Student: The target is the putative 2-oxoglutarate oxidoreductase delta subunit from the PVC group.

Target sequence: MAVMAKLKINRQRCKSCQLCIVWCPRKNLKLDGTLNEAGVFPAVVIDPANCTGCGMCFVMCPDACIEIEG

Starting antibody Fv, numbered sequentially along each chain: VH: QVQLQQSGPRLVRPSQTLSLTCAISGDSISSSRFLLSWIRQSPSRGLEWLGRTFYSSYVYNDYAVSVKSRITVNPDTSRNQFTLQLNSVTPEDTALYYCARIDANNDDKNIPAFQYWGQGTLVTVSS VL: QSALTQPASVSGSPGQSITISCTGTSSDVGGFVMFNWYQQHPDKAPKVLLYEASKRASGVSSRFSGSKSGNTASLTISGLQAEDQADYHCSSFAFYSYTVFGGGTKLTVL

Backbone model:
């Protein structure tokens, strides 16, 4: 039985370091086209259904912006 | 040619600080996304990751729990180098020390593995 | 004691296939993320063979293949050759941004 992981990214805490984008094995993250309050383009999920819950983005985020549930 | 070049003393006395430097050829630390690590190797422990620095708009450092109280890894952007300082060494810190690099630039050529390694520095801790 | 367990040694004859396992033994929070394999000949730095469990680094022979099931990664070397005699290390990323290496496996080609 597969439970889809729920990936949440704290948009306003993100400082656009892009490690999560580079290391997602499904290439399922991108920079948003709209700036956050810090004046940078934050990371966002492309397709929530494509996330496997592997934890790589959570582990590598230096600003602790990412939560994974499931 | 050589991407990572190590330097530093090969003999350190117990209780002193082990200091090593790794010079990076080519692209600048300040303009590249490099995950820059120190890894050591001994017959009894195999390869052991010690810590990492990542220079971005901020400097991010992460250290292995086993050495976290004694280790500092810092970038030196003016010399395109990064350093290891390991305080209060004992003979158990005797090992072959490597610097190693993972490239995390946002292009399709990056892989999440240490593609570049320094030549290694055998450091002996003894009195 | 590494959180990734590999056999200490394996051996095989030229032309055979061998498999080296790498099993995560930590159960604290989730599992290990992204297994990598390195080959290390004597007096040389490790060289990446496989990343993301099964993808070959540039220039690596198709005789090297890998797989993952749960917390166990496997490296298979087919058509064993004398130059494959080396140490083989697995690694993974663990929670809290750590890189973890296995204890290493010495492959002897008989």
């Amino acid at each position: 039985m597969a439970v889809m992981a729920k990936l949440k990214i704290n948009r306003q805490r993100c400082k656009s370091c892009q490690l999560c984008i580079v290391w997602c094995p499904r290439k399922n993250l991108k920079l948003d086209g709209t700036l956050n309050e810090a004046g940078v383009f934050p990371a966002v999920v492309i397709d929530p259904a494509n996330c496997t819950g592997c934890g790589m983005c959570f582990v590598m985020c230096p600003d602790a912006c990412i939560e994974i549930e499931g | 040619q050589v991407q990572l070049q190590q330097s530093g003393p090969r003999l350190v006395r117990p209780s002193q600080t082990l200091s090593l430097t790794c010079a990076i050829s080519g692209d600048s630390i300040s303009s590249s996304r490099f995950l820059l690590s120190w890894i050591r190797q001994s017959p009894s422990r195999g390869l052991e990751w010690l810590g990492r620095t990542f220079y971005s708009s901020y400097v991010y450092n992460d250290y292995a729990v086993s050495v976290k109280s004694r280790i500092t890894v810092n970038p030196d952007t003016s010399r395109n180098q990064f350093t290891l300082q390991l305080n209060s060494v004992t003979p158990e810190d005797t090992a072959l020390y490597y610097c190693a690099r993972i490239d995390a630039n946002n292009d399709d050529k990056n892989i999440p593995a240490f593609q570049y390694w320094g030549q290694g520095t055998l450091v002996t801790v003894s009195s | 004691q590494s959180a990734l367990t590999q056999p200490a040694s394996v051996s095989g004859s030229p032309g055979q296939s061998i498999t080296i396992s790498c099993t995560g033994t930590s159960s604290d929070v989730g599992g290990f993320v992204m297994f990598n394999w390195y080959q290390q000949h004597p007096d040389k730095a490790p060289k990446v063979l496989l990343y993301e469990a099964s993808k070959r680094a540039s220039g690596v022979s198709s005789r090297f293949s890998g797989s993952k099931s749960g917390n166990t990664a496997s490296l298979t070397i087919s058509g064993l050759q004398a130059e494959d005699q080396a140490d083989y290390h697995c690694s993974s990323f663990a929670f809290y941004s750590y890189t973890v290496f296995g204890g290493g496996t010495k492959l002897t080609v008989l």

All structures and binding outcomes here are predictions, with no experimental measurements behind them.

I'm tempted to drop heavy p.Leu35Thr/p.Ile111Phe/p.Pro112Asn from the panel. Would that mean missing a better binder?

Tutor: No, drop it; predicted binding declines sharply. In the parent sequence, heavy Leu35 and Pro112 rest against target Trp23, which heavy Ile111 only grazes. The mutant has no reliable bound structure. Polar replacements may suit that large indole ring poorly, but none of the three changes can be blamed individually.

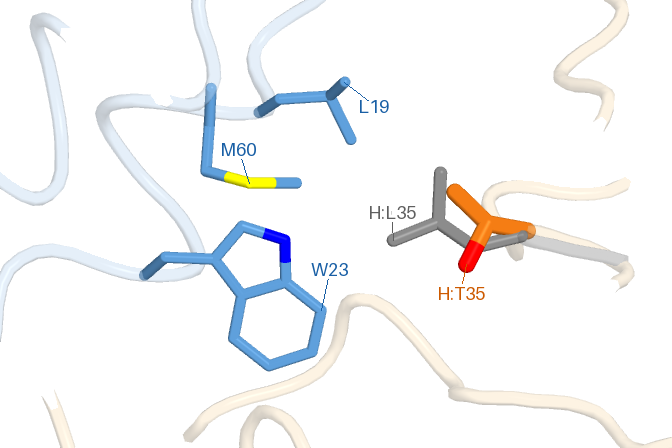
Heavy p.Leu35Thr is overlaid on the parent pose near target Leu19, Trp23 and Met60, with the old side chain gray, the new one orange and the target blue. Throughout, dashed lines are the polar contacts of just the one model drawn; the text goes by what most predictions agree on, which may be fewer bonds.

Student: Would heavy p.Phe54Tyr strengthen how the binder grips the target?

Tutor: No, it greatly weakens the modelled grip. Heavy Phe54, in CDR-H2, lies against target Cys17 and Leu19, and with tyrosine no dependable pose emerges. The only addition is a hydroxyl, so this greasy spot probably lacks room or a polar partner for it.

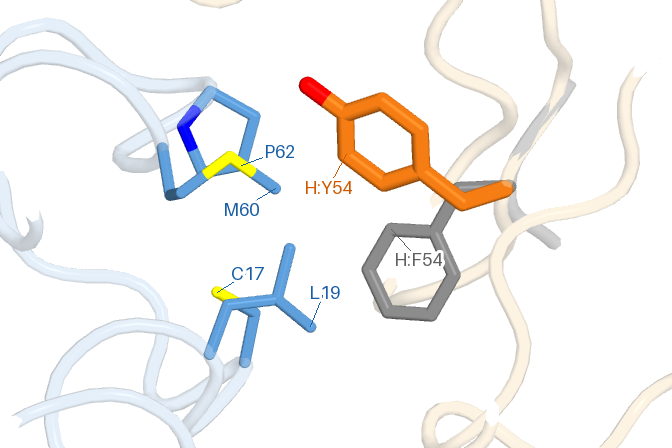
Heavy p.Phe54Tyr is overlaid on the parent pose beside target Cys17, Leu19, Met60 and Pro62.

Student: Would heavy p.Leu35Phe/p.Tyr60Asn with light p.Phe93Thr be a stronger or a weaker candidate?

Tutor: Much weaker, the prediction suggests, and its placement is uncertain. In the parent, heavy Leu35 meets target Trp23, heavy Tyr60 covers target Pro62 and hydrogen-bonds to Asp63, and light Phe93 contacts target Met56 and Met60. Shrinking two aromatics plausibly removes useful packing, though the changes aren't separated.

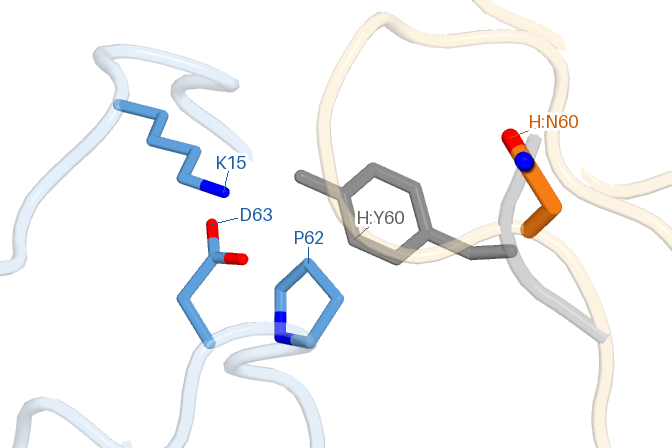
Heavy p.Tyr60Asn is superimposed on the parent pose near target Lys15, Pro62 and Asp63.

Student: Any binding penalty from light p.Ser97Arg?

Tutor: None; it's a large predicted bonus. Light Ser97, in CDR-L3, only brushes target Val59 and Met60. Arginine lies along target Met60 and Pro62, hydrogen-bonds to the Cys61 backbone, and forms a main-chain hydrogen bond with Val59. Its long stem and hydrogen-donating tip seem suited to a surface mixing nonpolar groups with exposed backbone. This mutant becomes the parent sequence.

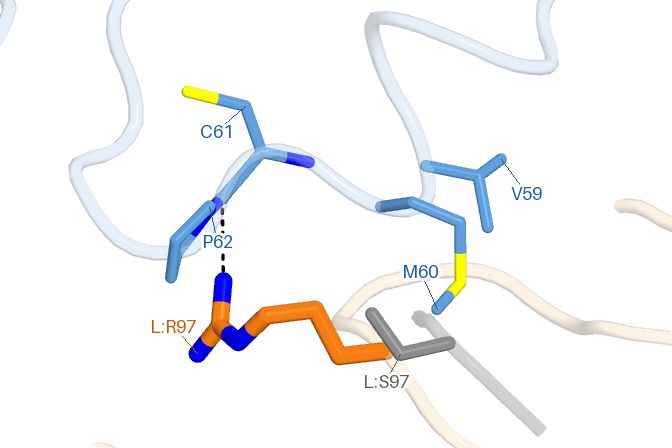
Light p.Ser97Arg is shown with target Val59, Met60, Cys61 and Pro62.

Student: Summarise the binding consequence of heavy p.Phe54Tyr/p.Ser57Val with light p.Tyr96Arg.

Tutor: Reduced binding is predicted. Heavy Tyr54 exchanges target Cys17 for Met60, heavy Val57 skims target Ser16 and Cys17, and light Arg96 reaches target Phe58 and Ala64. The binder shifts, gaining hydrogen bonds through heavy Ser32 and Ser56 but losing the one from heavy Tyr60 to target Asp63, along with packing at target Lys15 and Gln18. The gains apparently don't cover the losses.

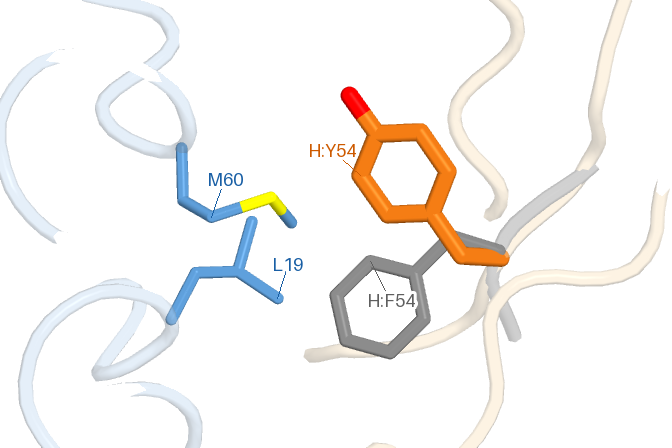
Heavy p.Phe54Tyr appears by target Leu19 and Met60, with the parent overlaid on the new pose.

Student: Would I miss a better binder by dropping heavy p.Phe54Val/p.Tyr60Ile with light p.Val33Phe?

Tutor: No, drop it; computed binding declines. Heavy Ile60 keeps target Pro62 but has no hydroxyl to offer Asp63. Heavy Val54 trades target Cys17 for Met60, while light Phe33 leaves target Met56 and Val59 for Phe58. The pose moves too, separating heavy Pro112 from target Trp23, so several losses may contribute.

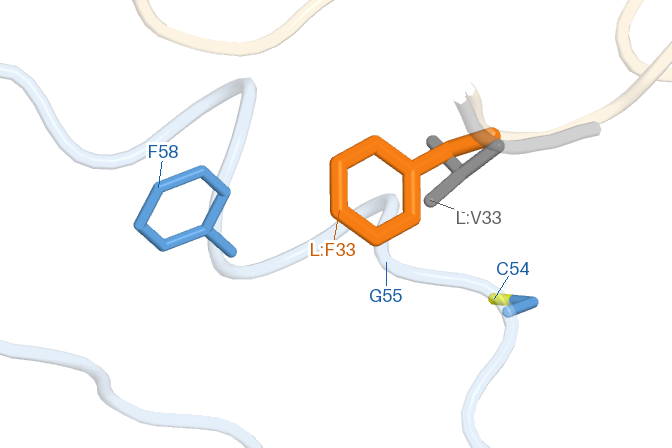
Light p.Val33Phe appears by target Cys54, Gly55 and Phe58, with the parent overlaid on the new pose.

Student: Would light p.Met34Phe/p.Phe95Ile/p.Arg97Asp strengthen the grip?

Tutor: No, the expected grip is far weaker, with no trustworthy pose. In the parent, light Met34 touches target Pro25 and Met56, and light Phe95 meets target Phe58. Aspartate lacks the reach and side-chain hydrogen donors of light Arg97, which could matter, as could reshaping either hydrophobic contact.

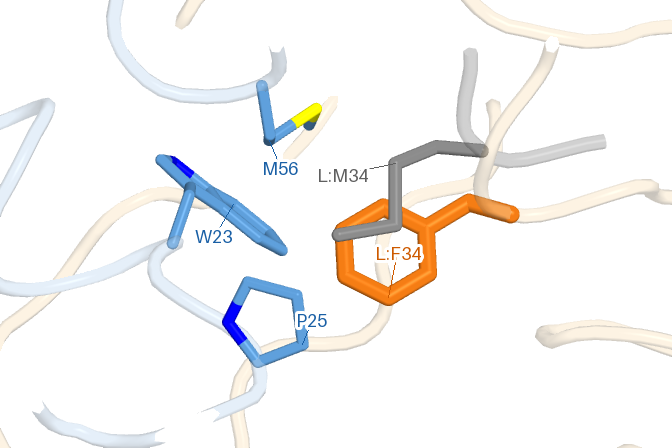
Light p.Met34Phe is shown with target Trp23, Pro25 and Met56.

Student: Is light p.Tyr96Arg alone a stronger or a weaker candidate?

Tutor: Far weaker, as modelled. Light Tyr96 only grazes target Val59, but arginine finds no steady partner at all. The binder shifts, losing heavy-chain packing against target Cys17, Gln18 and Asp63. A second positive charge beside light Arg97 may unsettle the loop.

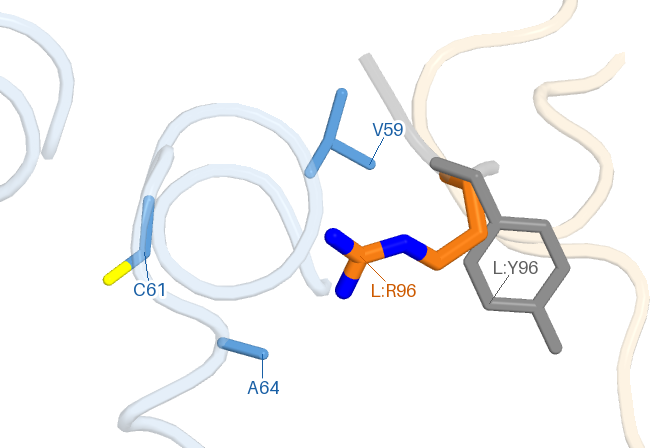
Light p.Tyr96Arg is shown with target Val59, Cys61 and Ala64.

Student: Any penalty from heavy p.Ser57Val with light p.Tyr96Arg/p.Arg97Ser?

Tutor: None; it's a predicted bonus. Light Arg96 now lies against target Pro62 and hydrogen-bonds to its backbone, while light Ser97 does likewise with target Met60. Both form main-chain hydrogen bonds with target Val59. Heavy Val57 makes only glancing contacts, and at target Trp23, heavy Asn110 takes over from heavy Leu35, Ile102 and Ala104. Light Arg96 may work better without an arginine neighbour, although the credit belongs to the combination. All three replacements enter the parent sequence.

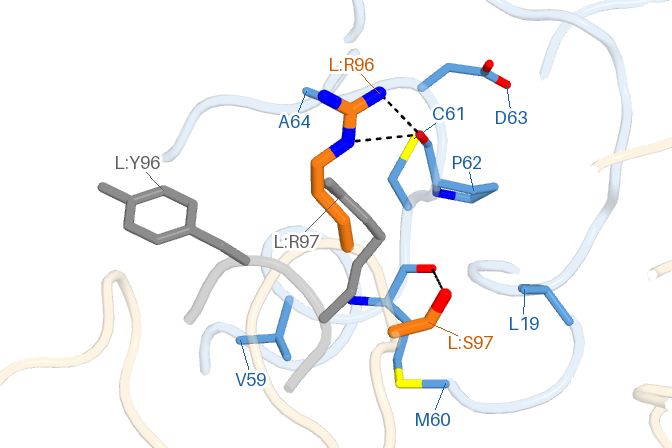
Light p.Tyr96Arg/p.Arg97Ser is shown with target Leu19 and the stretch from Val59 to Ala64.

Student: Summarise what heavy p.Pro112Met with light p.Gly30Thr/p.Phe93Val does to binding.

Tutor: Greatly reduced binding is predicted, without a credible pose. The parent sets heavy Pro112 against target Trp23 and light Phe93 against target Met60, while light Gly30 skims target Phe58 and Val59. Replacing proline and glycine could reshape their loops, and valine may fall short of the methionine.

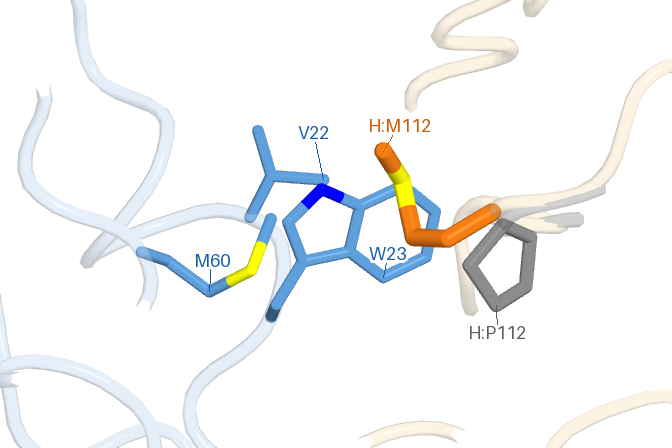
Heavy p.Pro112Met is overlaid on the parent pose near target Val22, Trp23 and Met60.

Student: I'm tempted to drop light p.Phe93Lys. Would I lose a better binder?

Tutor: No, drop it; modelled binding falls steeply, and no convincing complex forms. The ring of light Phe93 sits against target Met60, a favorable kind of pairing for methionine. Lysine probably puts a charge where shedding water is costly.

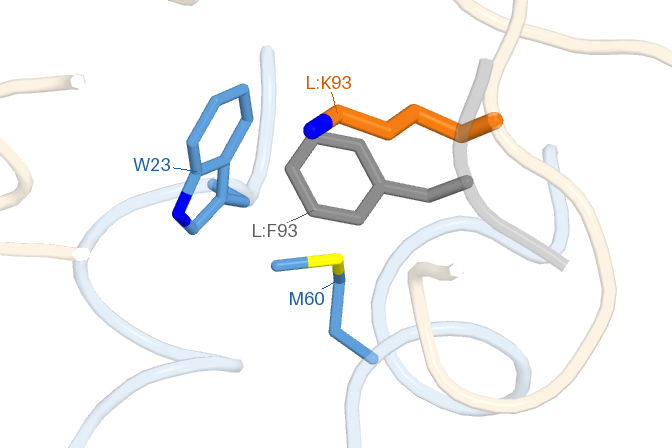
Light p.Phe93Lys is shown with target Trp23 and Met60.

Student: Would heavy p.Ala104Trp tighten the grip?

Tutor: No, it severely weakens the predicted grip. Heavy Ala104, in CDR-H3, lightly touches the target helix at Leu19, Val22 and Trp23. The mutant can't be placed reliably, but crowding is a reasonable guess: light contact needn't mean there is room for an indole.

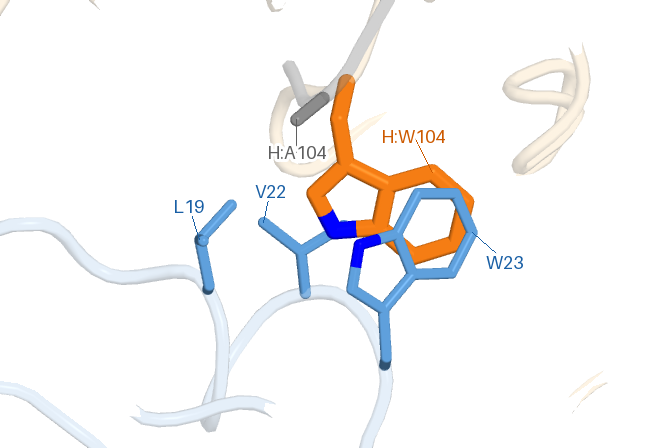
Heavy p.Ala104Trp is overlaid on the parent pose beside target Leu19, Val22 and Trp23.

Student: Is heavy p.Ser56Asp/p.Tyr60Asn with light p.Phe95Gln a stronger or a weaker candidate?

Tutor: Much weaker by prediction, with no settled pose. Heavy Tyr60 spans target Lys15, Cys17, Pro62 and Asp63 in the parent, which asparagine is unlikely to manage. Glutamine removes the light-chain ring facing target Phe58, and heavy Asp56 adds charge near target Ser16 and Cys17. Any of these could hurt.

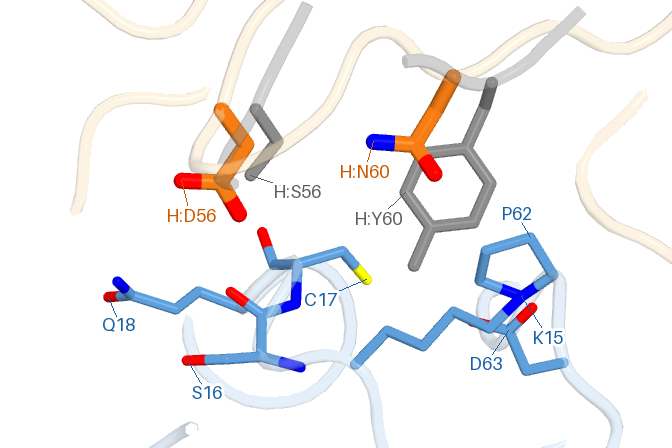
Heavy p.Ser56Asp/p.Tyr60Asn is shown with target Lys15 through Gln18, Pro62 and Asp63.

Student: Any binding penalty from heavy p.Arg33Leu/p.Ser56Phe/p.Asn106Tyr?

Tutor: Yes, a large computed penalty. Heavy Leu33 leaves target Gln18 for Val22 and Trp23. Where the old residues hardly touch, heavy Phe56 meets target Gln18, Leu19 and Val22, and heavy Tyr106 meets target Trp23 and Pro25. Heavy Asn110 and light Val29 lose packing, but with so much gained, the contacts don't readily explain the drop.

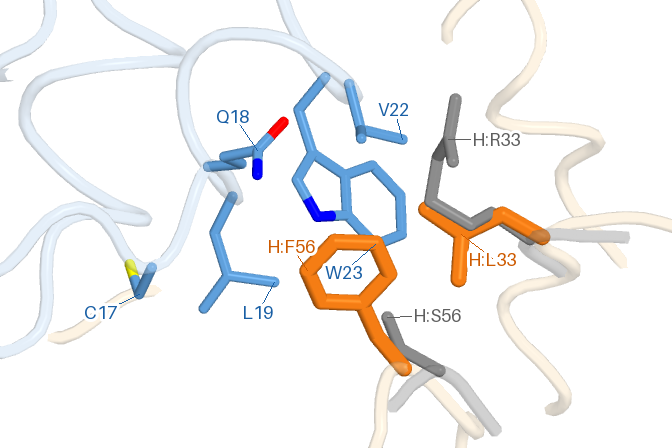
Heavy p.Arg33Leu/p.Ser56Phe appears by target Gln18, Leu19, Val22 and Trp23, with the parent overlaid on the new pose.

Student: Summarise the consequence of heavy p.Phe54Leu/p.Asn106Pro with light p.Phe93Arg.

Tutor: Sharply reduced binding is expected, and the pose is unresolved. Light Arg93 would bring charge toward target Met60, echoing the lysine mutant. Heavy Leu54 also gives up the ring against target Cys17 and Leu19, and proline may constrain CDR-H3 near target Ile21 and Val22, so the cause stays open.

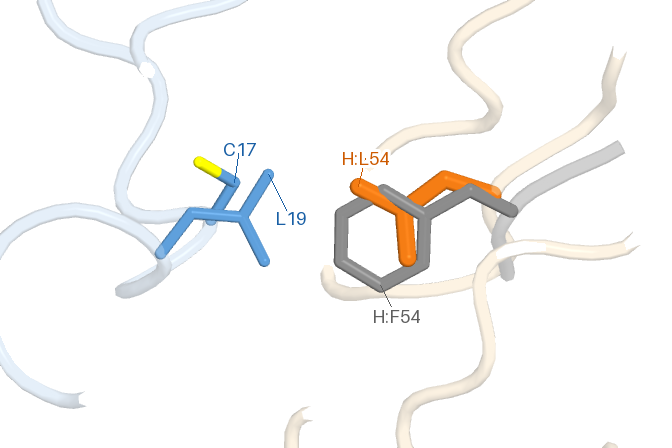
Heavy p.Phe54Leu is shown with target Cys17 and Leu19.

Student: Would dropping heavy p.Phe54His/p.Tyr58Phe with light p.Ser97Arg cost me a better binder?

Tutor: No, drop it; predicted binding declines greatly. In a shifted pose, heavy His54 keeps target Leu19 but loses Cys17, while heavy Phe58 still meets target Lys15. Light Arg97 reaches target Pro62 but lacks serine's main-chain bond to target Val59. Adjacent arginines are again suspect, though the more polar histidine may contribute.

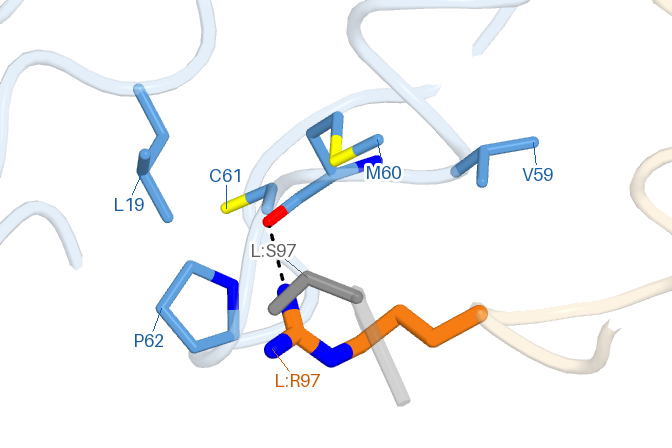
Light p.Ser97Arg is shown with target Leu19 and Val59 through Pro62.

Student: Would light p.Val33Ala strengthen the grip?

Tutor: No, modelled binding stays roughly where it is. Alanine, in CDR-L1, keeps target Val59 and loses Met56, while heavy-chain contacts rearrange around target Trp23. Valine's extra bulk seems dispensable, and the parent sequence stays unchanged.

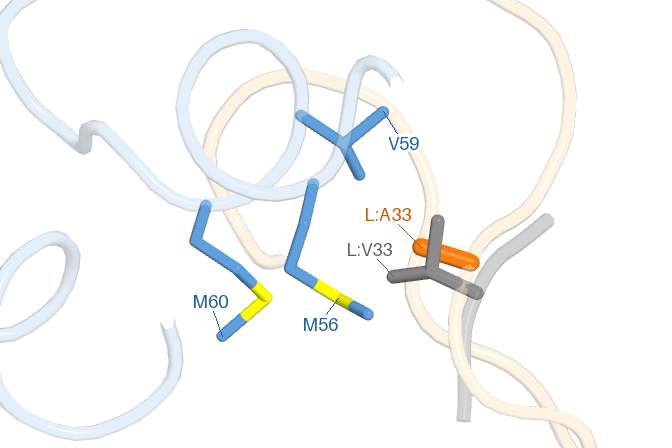
Light p.Val33Ala is shown with target Met56, Val59 and Met60.

Student: Which sequence ranks highest overall?

Tutor: The one differing from the start by heavy p.Ser57Val and light p.Tyr96Arg, and predicted to bind far better than it: VH: QVQLQQSGPRLVRPSQTLSLTCAISGDSISSSRFLLSWIRQSPSRGLEWLGRTFYSVYVYNDYAVSVKSRITVNPDTSRNQFTLQLNSVTPEDTALYYCARIDANNDDKNIPAFQYWGQGTLVTVSS VL: QSALTQPASVSGSPGQSITISCTGTSSDVGGFVMFNWYQQHPDKAPKVLLYEASKRASGVSSRFSGSKSGNTASLTISGLQAEDQADYHCSSFAFRSYTVFGGGTKLTVL

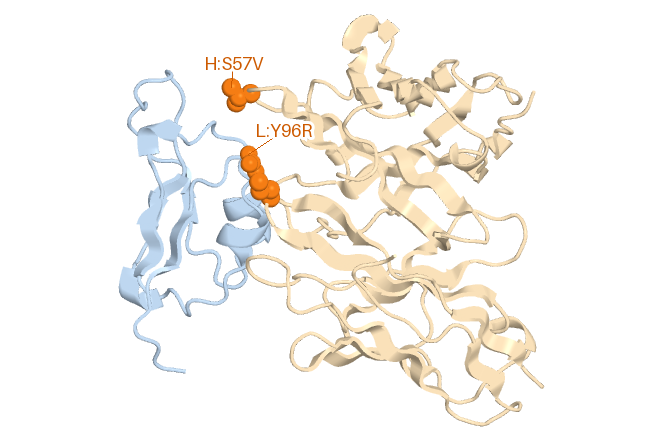
The whole final complex shows the target in pale blue, the binder in pale orange and side chains differing from the start as orange spheres.

Student: What does this target want from a binder?

Tutor: The predictions favor aromatic packing combined with hydrogen bonds to the target backbone between Val59 and Pro62. Light CDR-L3 supplies those bonds with one arginine, at 96 or 97; the best combination has light Arg96 and Ser97 with heavy Val57.

Single replacements support phenylalanine at heavy 54, against target Cys17 and Leu19, and at light 93, against target Met60, plus a small residue at heavy 104. Combined replacements less directly support heavy Tyr60 for target Pro62 and Asp63, heavy Pro112 for target Trp23, light Met34 for target Met56, and light Phe95 for target Phe58. Light 33 accepts valine or alanine.

The predictions disfavor arginines at both light 96 and 97, positive charge at light 93, a hydroxyl on the heavy 54 ring, and extra bulk facing the target helix around Val22 and Trp23.